# A minibinder against a RelE/ParE family toxin

The target was a RelE/ParE family toxin from a type II toxin-antitoxin system of Eggerthellaceae, and the sequence used may represent one domain of the protein. Its binding site combined a helical stretch, adjoining loops and a strand surface, where hydrophobic side chains lay among charged ones.

Target sequence: MLAPLYRPRAAYDLESIVIYLGEVQKVPKSARKVYDSIVEAIDHLCKTPELGRPFADERLSHQGYRSWLVSPYRIFYSFNSENLIVWRIIHTRQDIDDFAFIDIDD

Starting design, a minibinder of 92 residues: MTKEEVIERFGKYLPEEFRENLEEIVENVMSDPEFAIEFFRAMAKSAKPGLPEELKRRLDRDLRRMEAASDDAEKAIEIALDLAEEIFAARQ

Folding the sequences together gives this model.
Amino acid sequence: MLAPLYRPRAAYDLESIVIYLGEVQKVPKSARKVYDSIVEAIDHLCKTPELGRPFADERLSHQGYRSWLVSPYRIFYSFNSENLIVWRIIHTRQDIDDFAFIDIDD
Amino acid sequence: MTKEEVIERFGKYLPEEFRENLEEIVENVMSDPEFAIEFFRAMAKSAKPGLPEELKRRLDRDLRRMEAASDDAEKAIEIALDLAEEIFAARQ
């Protein structure tokens, strides 16, 4: 079972989602449900990281970069022998260039 | 088999939390032999603890059959569905 490792941007993504739903949209029950669903999904991916959708770029898919849907958000992650690394958690309607996700310097 | 038929059969055997990803999983299994092999190898590995040795050997045999059928998508899918059913039955 892999250990989850949230990159700083992914931790910020999750916090932003919860604050937006709970405080801006005034739907705190939905904020809690979304938070719980995302954490539960990450726990399952830590057990079986191969479940997630491969990236179309073969270099990234061979390096273990994948995504997983927790509607309306998508978890972007990679994994190695010890960790499941969460890079981003992004709303599926965002206009996001694949290179914005794939251009990982570190 | 059609994508809808595969979705129906896989849906019987996946945990509830995987259900919203089911269509994407099936699409990947049907179109990407490397994903299919990796996916079912991981599922079988997760299922093996506590199984009788004969059933573990059968799962391994079916995985090898899937790998050998990588150039015949229809055959590989049928083996994968049999694997899913074997894994689900073993958990009952």

At the start, binder helix 2 lay mainly against the target's strand residues around Trp68, while binder helix 3 met target Glu50, Leu51, Pro54 and Arg66. Each mutant carried one replacement, chosen by a script and made in the working design, meaning the best design up to that point. All structures and binding outcomes were computational predictions, and none was measured.

## Helix 2 at the target's strand and loop

The Asn21→Asp mutant ranked far worse than the starting design and was dropped. Binder Asn21 had rested against target Trp68 and Leu69 and formed a hydrogen bond to the Leu69 backbone. With aspartate, the binder could not be placed reliably, so the new contacts were unknown. Aspartate has nearly the same shape as asparagine but lacks its hydrogen bond donor, and the replacement probably removed that bond while putting a negative charge beside hydrophobic groups.

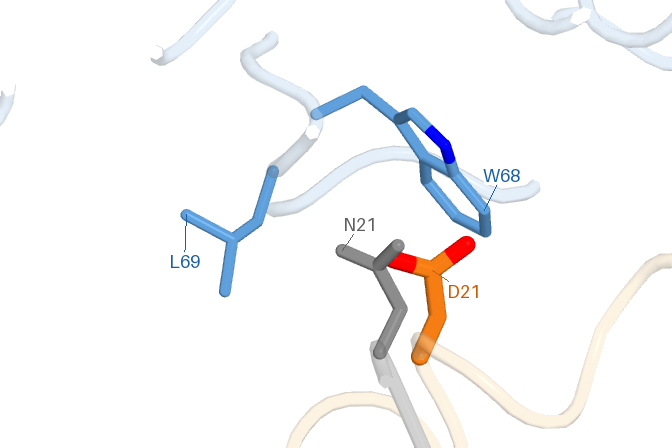
Asn21→Asp laid onto the earlier design's pose, with the old side chain in gray, the new one in orange and target Trp68 and Leu69 in blue. Each close-up shows one of several predicted models, with close polar atoms joined by dashes; the text follows the consensus of the predictions, so the two can differ.

Predicted affinity rose with Asn28→Thr, and this mutant became the working design. Both side chains, farther along helix 2, only grazed target Arg53 and Pro54, so the contacts did not explain the gain.

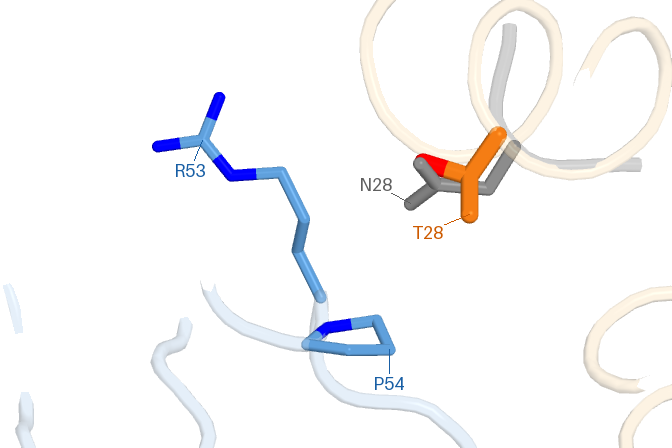
Asn28→Thr beside target Arg53 and Pro54.

## A binder loop

Asp71→Gly left the ranking essentially unchanged, and the working design kept its aspartate. Neither residue made lasting contact with the target from this binder loop, which was probably why losing the charge and the side chain mattered so little.

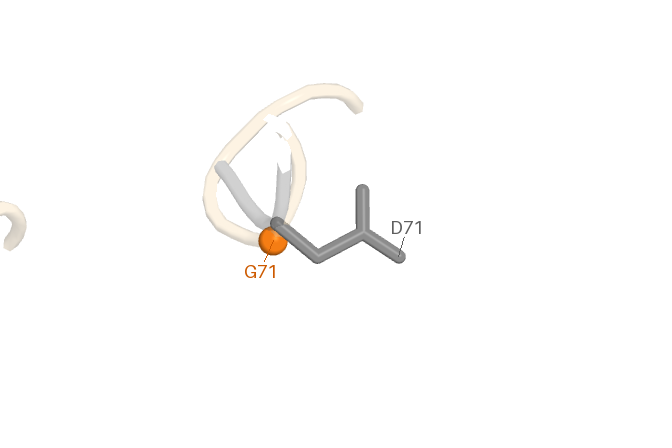
Asp71→Gly in the binder, with no target residue near enough to be drawn.

## Around target Pro54 and Ser71

With Phe35→Trp in helix 3, the modelled interface deteriorated sharply, and phenylalanine stayed. Both rings lay against target Pro54, and the mutant even added a contact between binder Met43 and target Leu51. Aromatic faces generally pair well with proline rings. The larger indole may have fitted less comfortably here, but the contacts alone did not account for the loss.

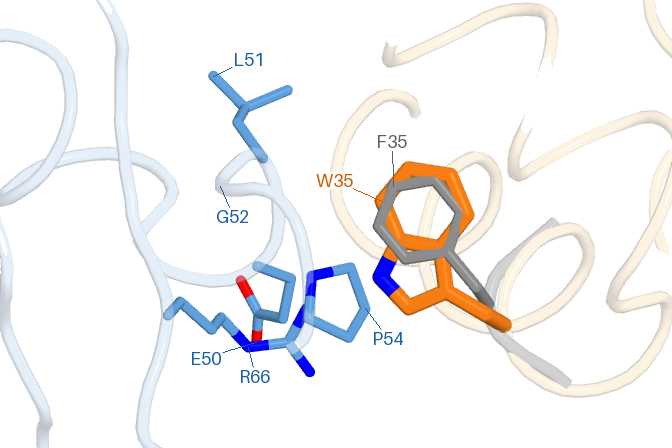
Phe35→Trp with target Glu50, Leu51, Gly52, Pro54 and Arg66.

Glu20→Ile in helix 2 came out far behind in the prediction and was set aside. The binder's glutamate had leaned on target Val70 and made hydrogen bonds to both the backbone and the side chain of target Ser71. Isoleucine still touched both residues, but its hydrocarbon side chain could form no such bonds. This suggested that packing was a poor substitute for polar contacts at this loop.

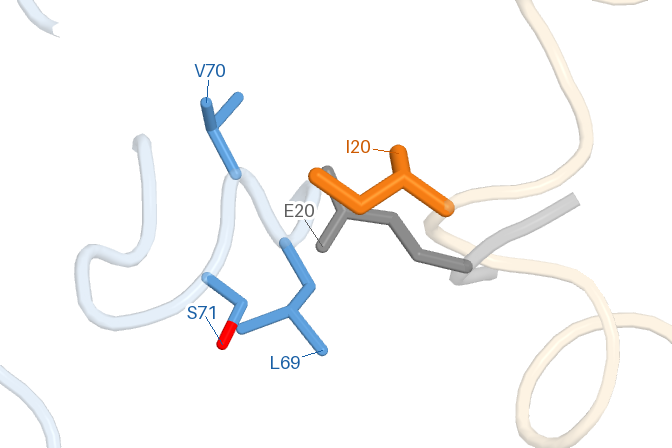
Glu20→Ile next to target Leu69, Val70 and Ser71.

## Helix 3 opposite target Thr48 and Glu50

Ala42→Gly was predicted to boost binding and joined Thr28 in the working design. The binder's alanine had pressed against target Glu50, whereas glycine only brushed target Thr48 and Glu50. Nearby, binder Lys45 gained a salt bridge with Glu50 and binder Ser46 a hydrogen bond to Thr48, although binder Glu38 lost its packing against Glu50 in this model. Glycine usually costs a helix some stability, but removing the methyl group may have let this helix settle where its polar side chains could reach their partners.

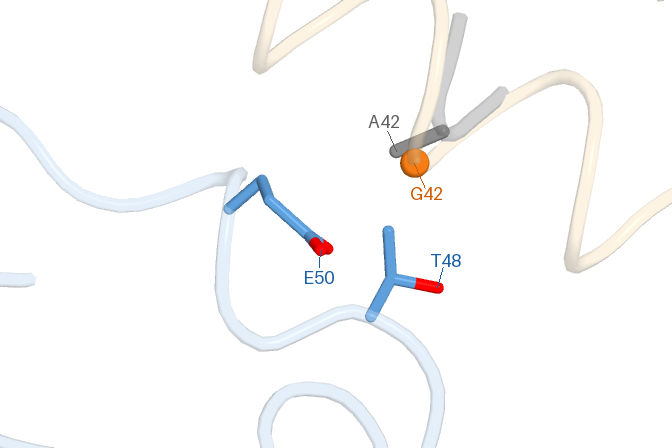
Ala42→Gly facing target Thr48 and Glu50.

The Lys45→Arg mutant came out ahead of that design in the prediction, and the arginine was carried forward. Both binder residues formed a salt bridge with target Glu50, so the kind of contact stayed the same. Arginine's longer reach and flat guanidinium group may have offered the carboxylate a better geometry.

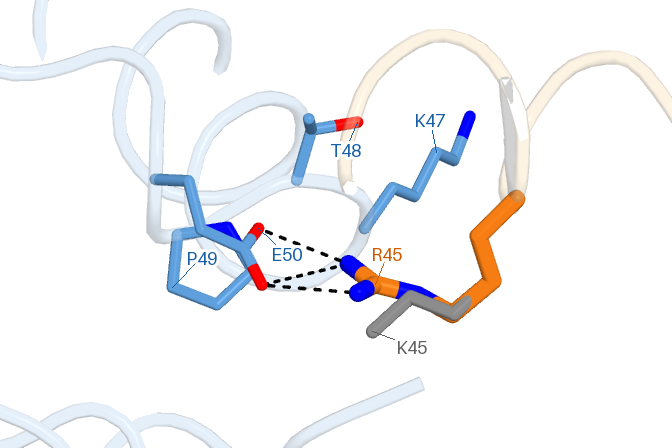
Lys45→Arg with target Lys47, Thr48, Pro49 and Glu50.

## The His44 side of the site, and binder helix 4

Predicted affinity fell with Glu17→Lys in helix 2, so the glutamate was retained. The old and new side chains both lay against target His44, and no lost contact explained the result. Reversing the charge may have made the local electrostatics less favorable.

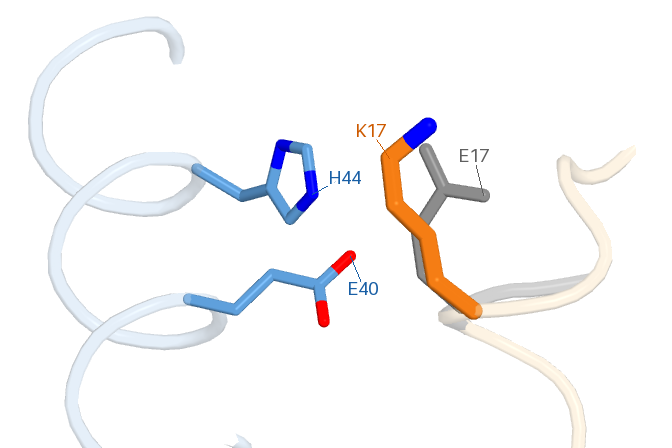
Glu17→Lys near target Glu40 and His44.

Lys56→Gln ranked about level with the working design and was not adopted. This position in binder helix 4 had no persistent contact with the target before or after, consistent with its charge contributing little to the modelled interface.

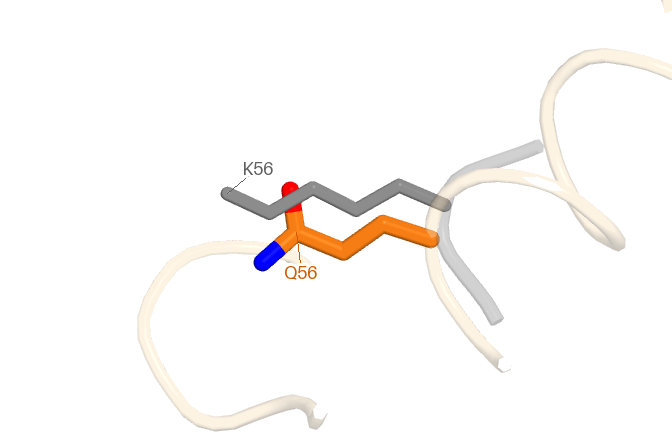
Lys56→Gln in the binder, with no target residue within drawing distance.

## Target Lys47 to Leu51 and the neighboring strand

Ser46→Pro was predicted to diminish binding greatly, and serine remained. In the working design, binder Ser46 made hydrogen bonds to target Thr48 and to the backbone of target Lys47. The mutant gave no dependable arrangement of the complex. Proline lacks both the hydroxyl group and the backbone amide hydrogen, so it could have removed these bonds and distorted this part of helix 3 as well.

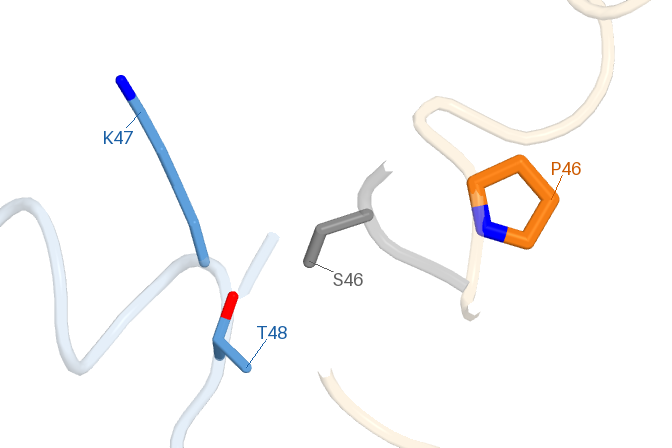
Ser46→Pro beside target Lys47 and Thr48.

The Asn21→Phe mutant fell far behind the working design in the prediction and was discarded. Its position on the target was too uncertain to show what became of the asparagine's contacts with target Trp68 and Leu69. An aromatic ring might seem a good neighbor for those residues, but phenylalanine is much bulkier and, like aspartate, cannot donate a side-chain hydrogen bond to the Leu69 backbone. Together, the two replacements pointed to a need for a compact, neutral donor.

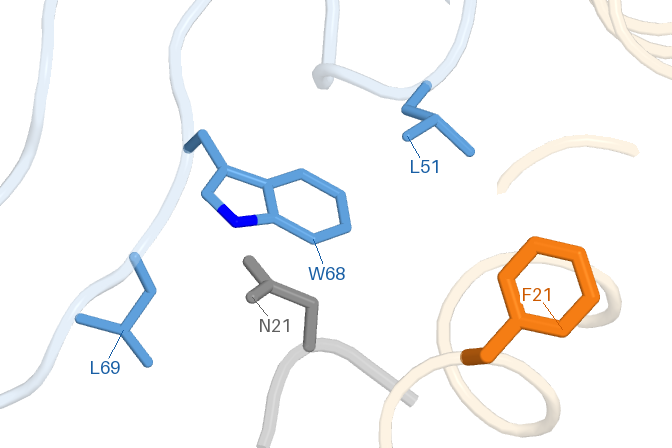
Asn21→Phe laid onto the earlier design's pose, with target Leu51, Trp68 and Leu69.

Phe39→Ser in helix 3 ranked much worse and was not kept. The binder's phenylalanine had packed against target Leu51, while serine scarcely reached target Glu50 and Leu51. Binder Ser46 also lost its bond to the target Lys47 backbone, and new packing between binder Thr28 and target Pro54 evidently did not compensate. A small polar side chain probably left the hydrophobic leucine poorly covered.

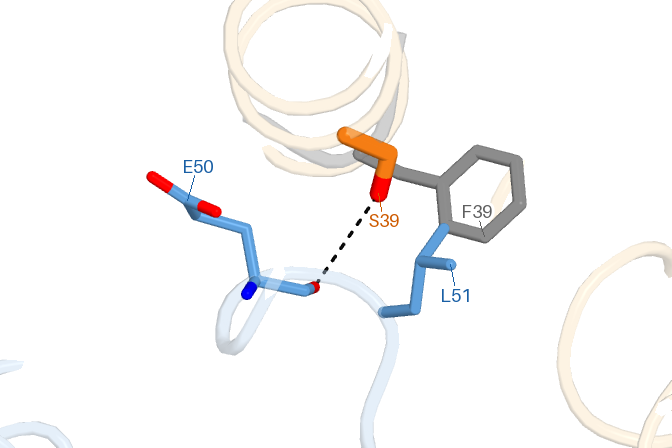
Phe39→Ser opposite target Glu50 and Leu51.

## Helix 3 at target Glu50 and Arg66

The modelled interface deteriorated severely with Gly42→Leu, and the working design kept glycine. Where glycine had only skimmed target Thr48 and Glu50, the leucine mutant could not be positioned with confidence. Glycine had ranked above alanine and now ranked far above leucine, which suggested that this binder position had very little room for a side chain.

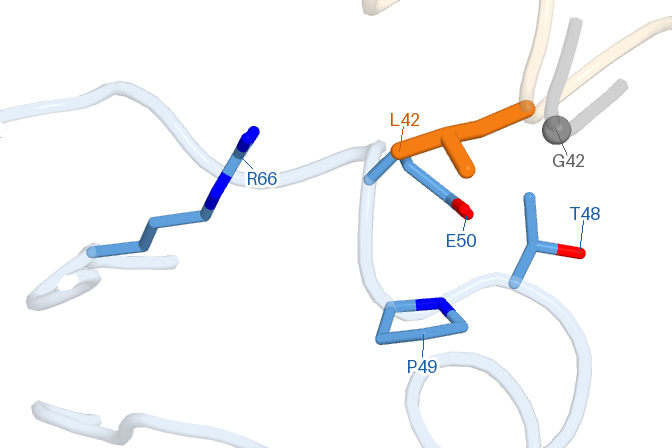
Gly42→Leu laid onto the earlier design's pose, with target Thr48, Pro49, Glu50 and Arg66.

Predicted affinity dropped steeply with Glu38→Arg, which was rejected. In the working design, binder Glu38 lay against target Glu50 and formed a salt bridge with target Arg66. In the mutant, the binder shifted, and the arginine instead bonded to the backbone of target Phe55 and touched target Ala56 and Ser61.

The shift brought binder Leu14 against target Leu51 and binder Thr28 against target Arg53, with a hydrogen bond in the latter pair. However, binder Glu20 lost its bond to the target Ser71 backbone, binder Ile25 left target Trp68, and binder Arg45 lost its salt bridge with target Glu50. Repulsion from Arg66 plausibly drove this rearrangement, spreading the effect of one charge reversal across both helices.

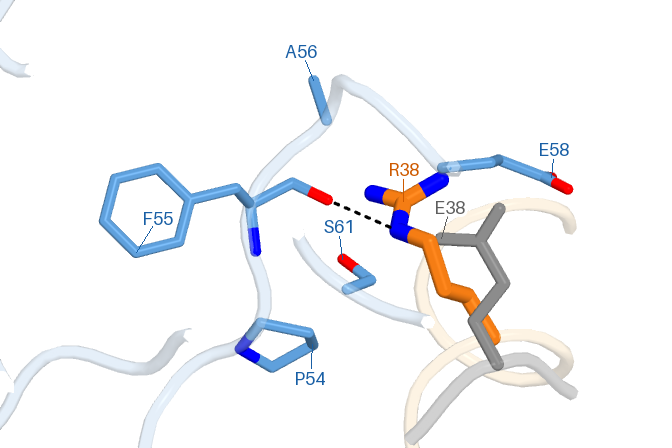
Glu38→Arg with the old binder laid onto the new pose, showing target Pro54, Phe55, Ala56, Glu58 and Ser61.

Arg45→Glu came out far behind in the prediction, leaving arginine in place. Binder Arg45 had paired with target Glu50, and the mutant yielded no trustworthy model of the complex. The likely cause was that an attractive pair had become two neighboring negative charges, a reading consistent with the salt bridge that both lysine and arginine had formed.

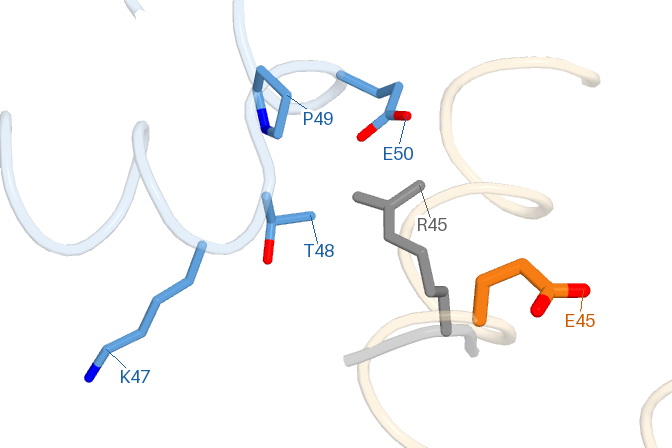
Arg45→Glu laid onto the earlier design's pose, with target Lys47, Thr48, Pro49 and Glu50.

## Helix 2 at target Arg53, Leu51 and Trp68

Glu24→Tyr was predicted to diminish binding by a wide margin and was not carried forward. Binder Glu24 had rested against target Arg53 and formed salt bridges with both Arg53 and target Arg74. Tyrosine packed against target Gly52 and Arg53 and made a hydrogen bond to the Arg53 backbone. These neutral contacts apparently could not replace a carboxylate paired with two arginines.

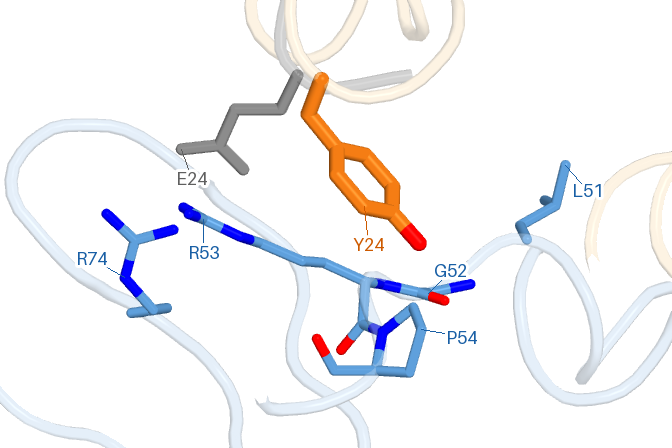
Glu24→Tyr among target Leu51, Gly52, Arg53, Pro54 and Arg74.

Predicted affinity held roughly steady with Phe18→Met, and the working design retained phenylalanine. Both binder side chains nestled against target Leu51 and Trp68. Methionine is flexible and similarly hydrophobic, so this position seemed to need nonpolar bulk more than an aromatic ring.

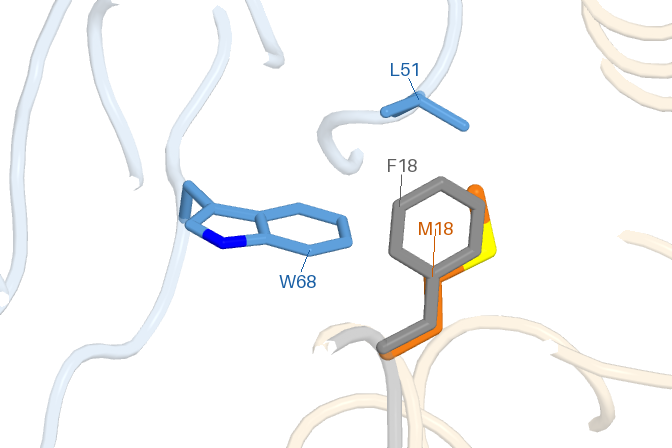
Phe18→Met against target Leu51 and Trp68.

## The whole interface

The best design overall combined Asn28→Thr, Ala42→Gly and Lys45→Arg. It ranked far better than the starting design, and its interface was predicted with confidence.

Final design: MTKEEVIERFGKYLPEEFRENLEEIVETVMSDPEFAIEFFRGMARSAKPGLPEELKRRLDRDLRRMEAASDDAEKAIEIALDLAEEIFAARQ

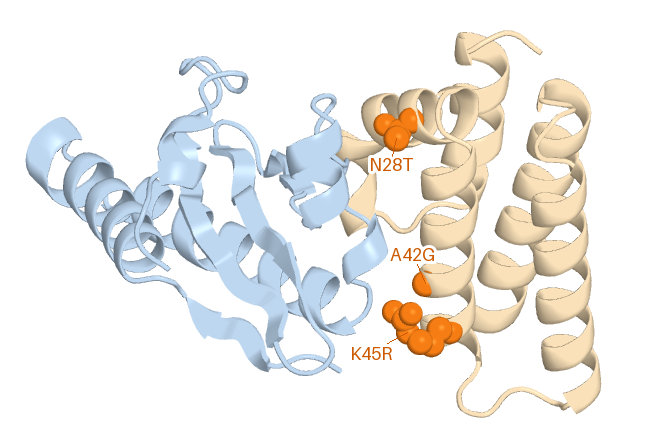
The final complex, with the target in pale blue, the binder in pale orange and the side chains that differ from the start as orange spheres.

The predictions favored a binder that covered target Leu51 and Trp68 with hydrophobic side chains. Binder position 18 accepted phenylalanine or methionine, while position 39 strongly preferred phenylalanine to serine. Binder Ile25 and Met43 also touched this patch in the final model, though neither was varied. Against target Pro54, binder position 35 did much better with phenylalanine than with tryptophan.

Around that patch, the predictions favored specific polar partners. Binder Asn21 supplied a small neutral amide for the target Leu69 backbone, binder Glu20 bonded to target Ser71, and binder Ser46 offered a hydroxyl to target Thr48 and the Lys47 backbone. Charges were best kept complementary, with binder Glu24 facing target Arg53 and Arg74, binder Glu38 facing target Arg66, and binder Arg45 facing target Glu50. Glycine was preferred at binder position 42, probably for lack of space, while threonine at 28 and glutamate at 17 were preferred for less clear reasons.

The changes to avoid, according to these predictions, were reversing interface charges, trading polar contacts for nonpolar packing, putting an acid or an aromatic ring at binder position 21, adding bulk at 35 or 42, removing it at 39, and placing proline at 46.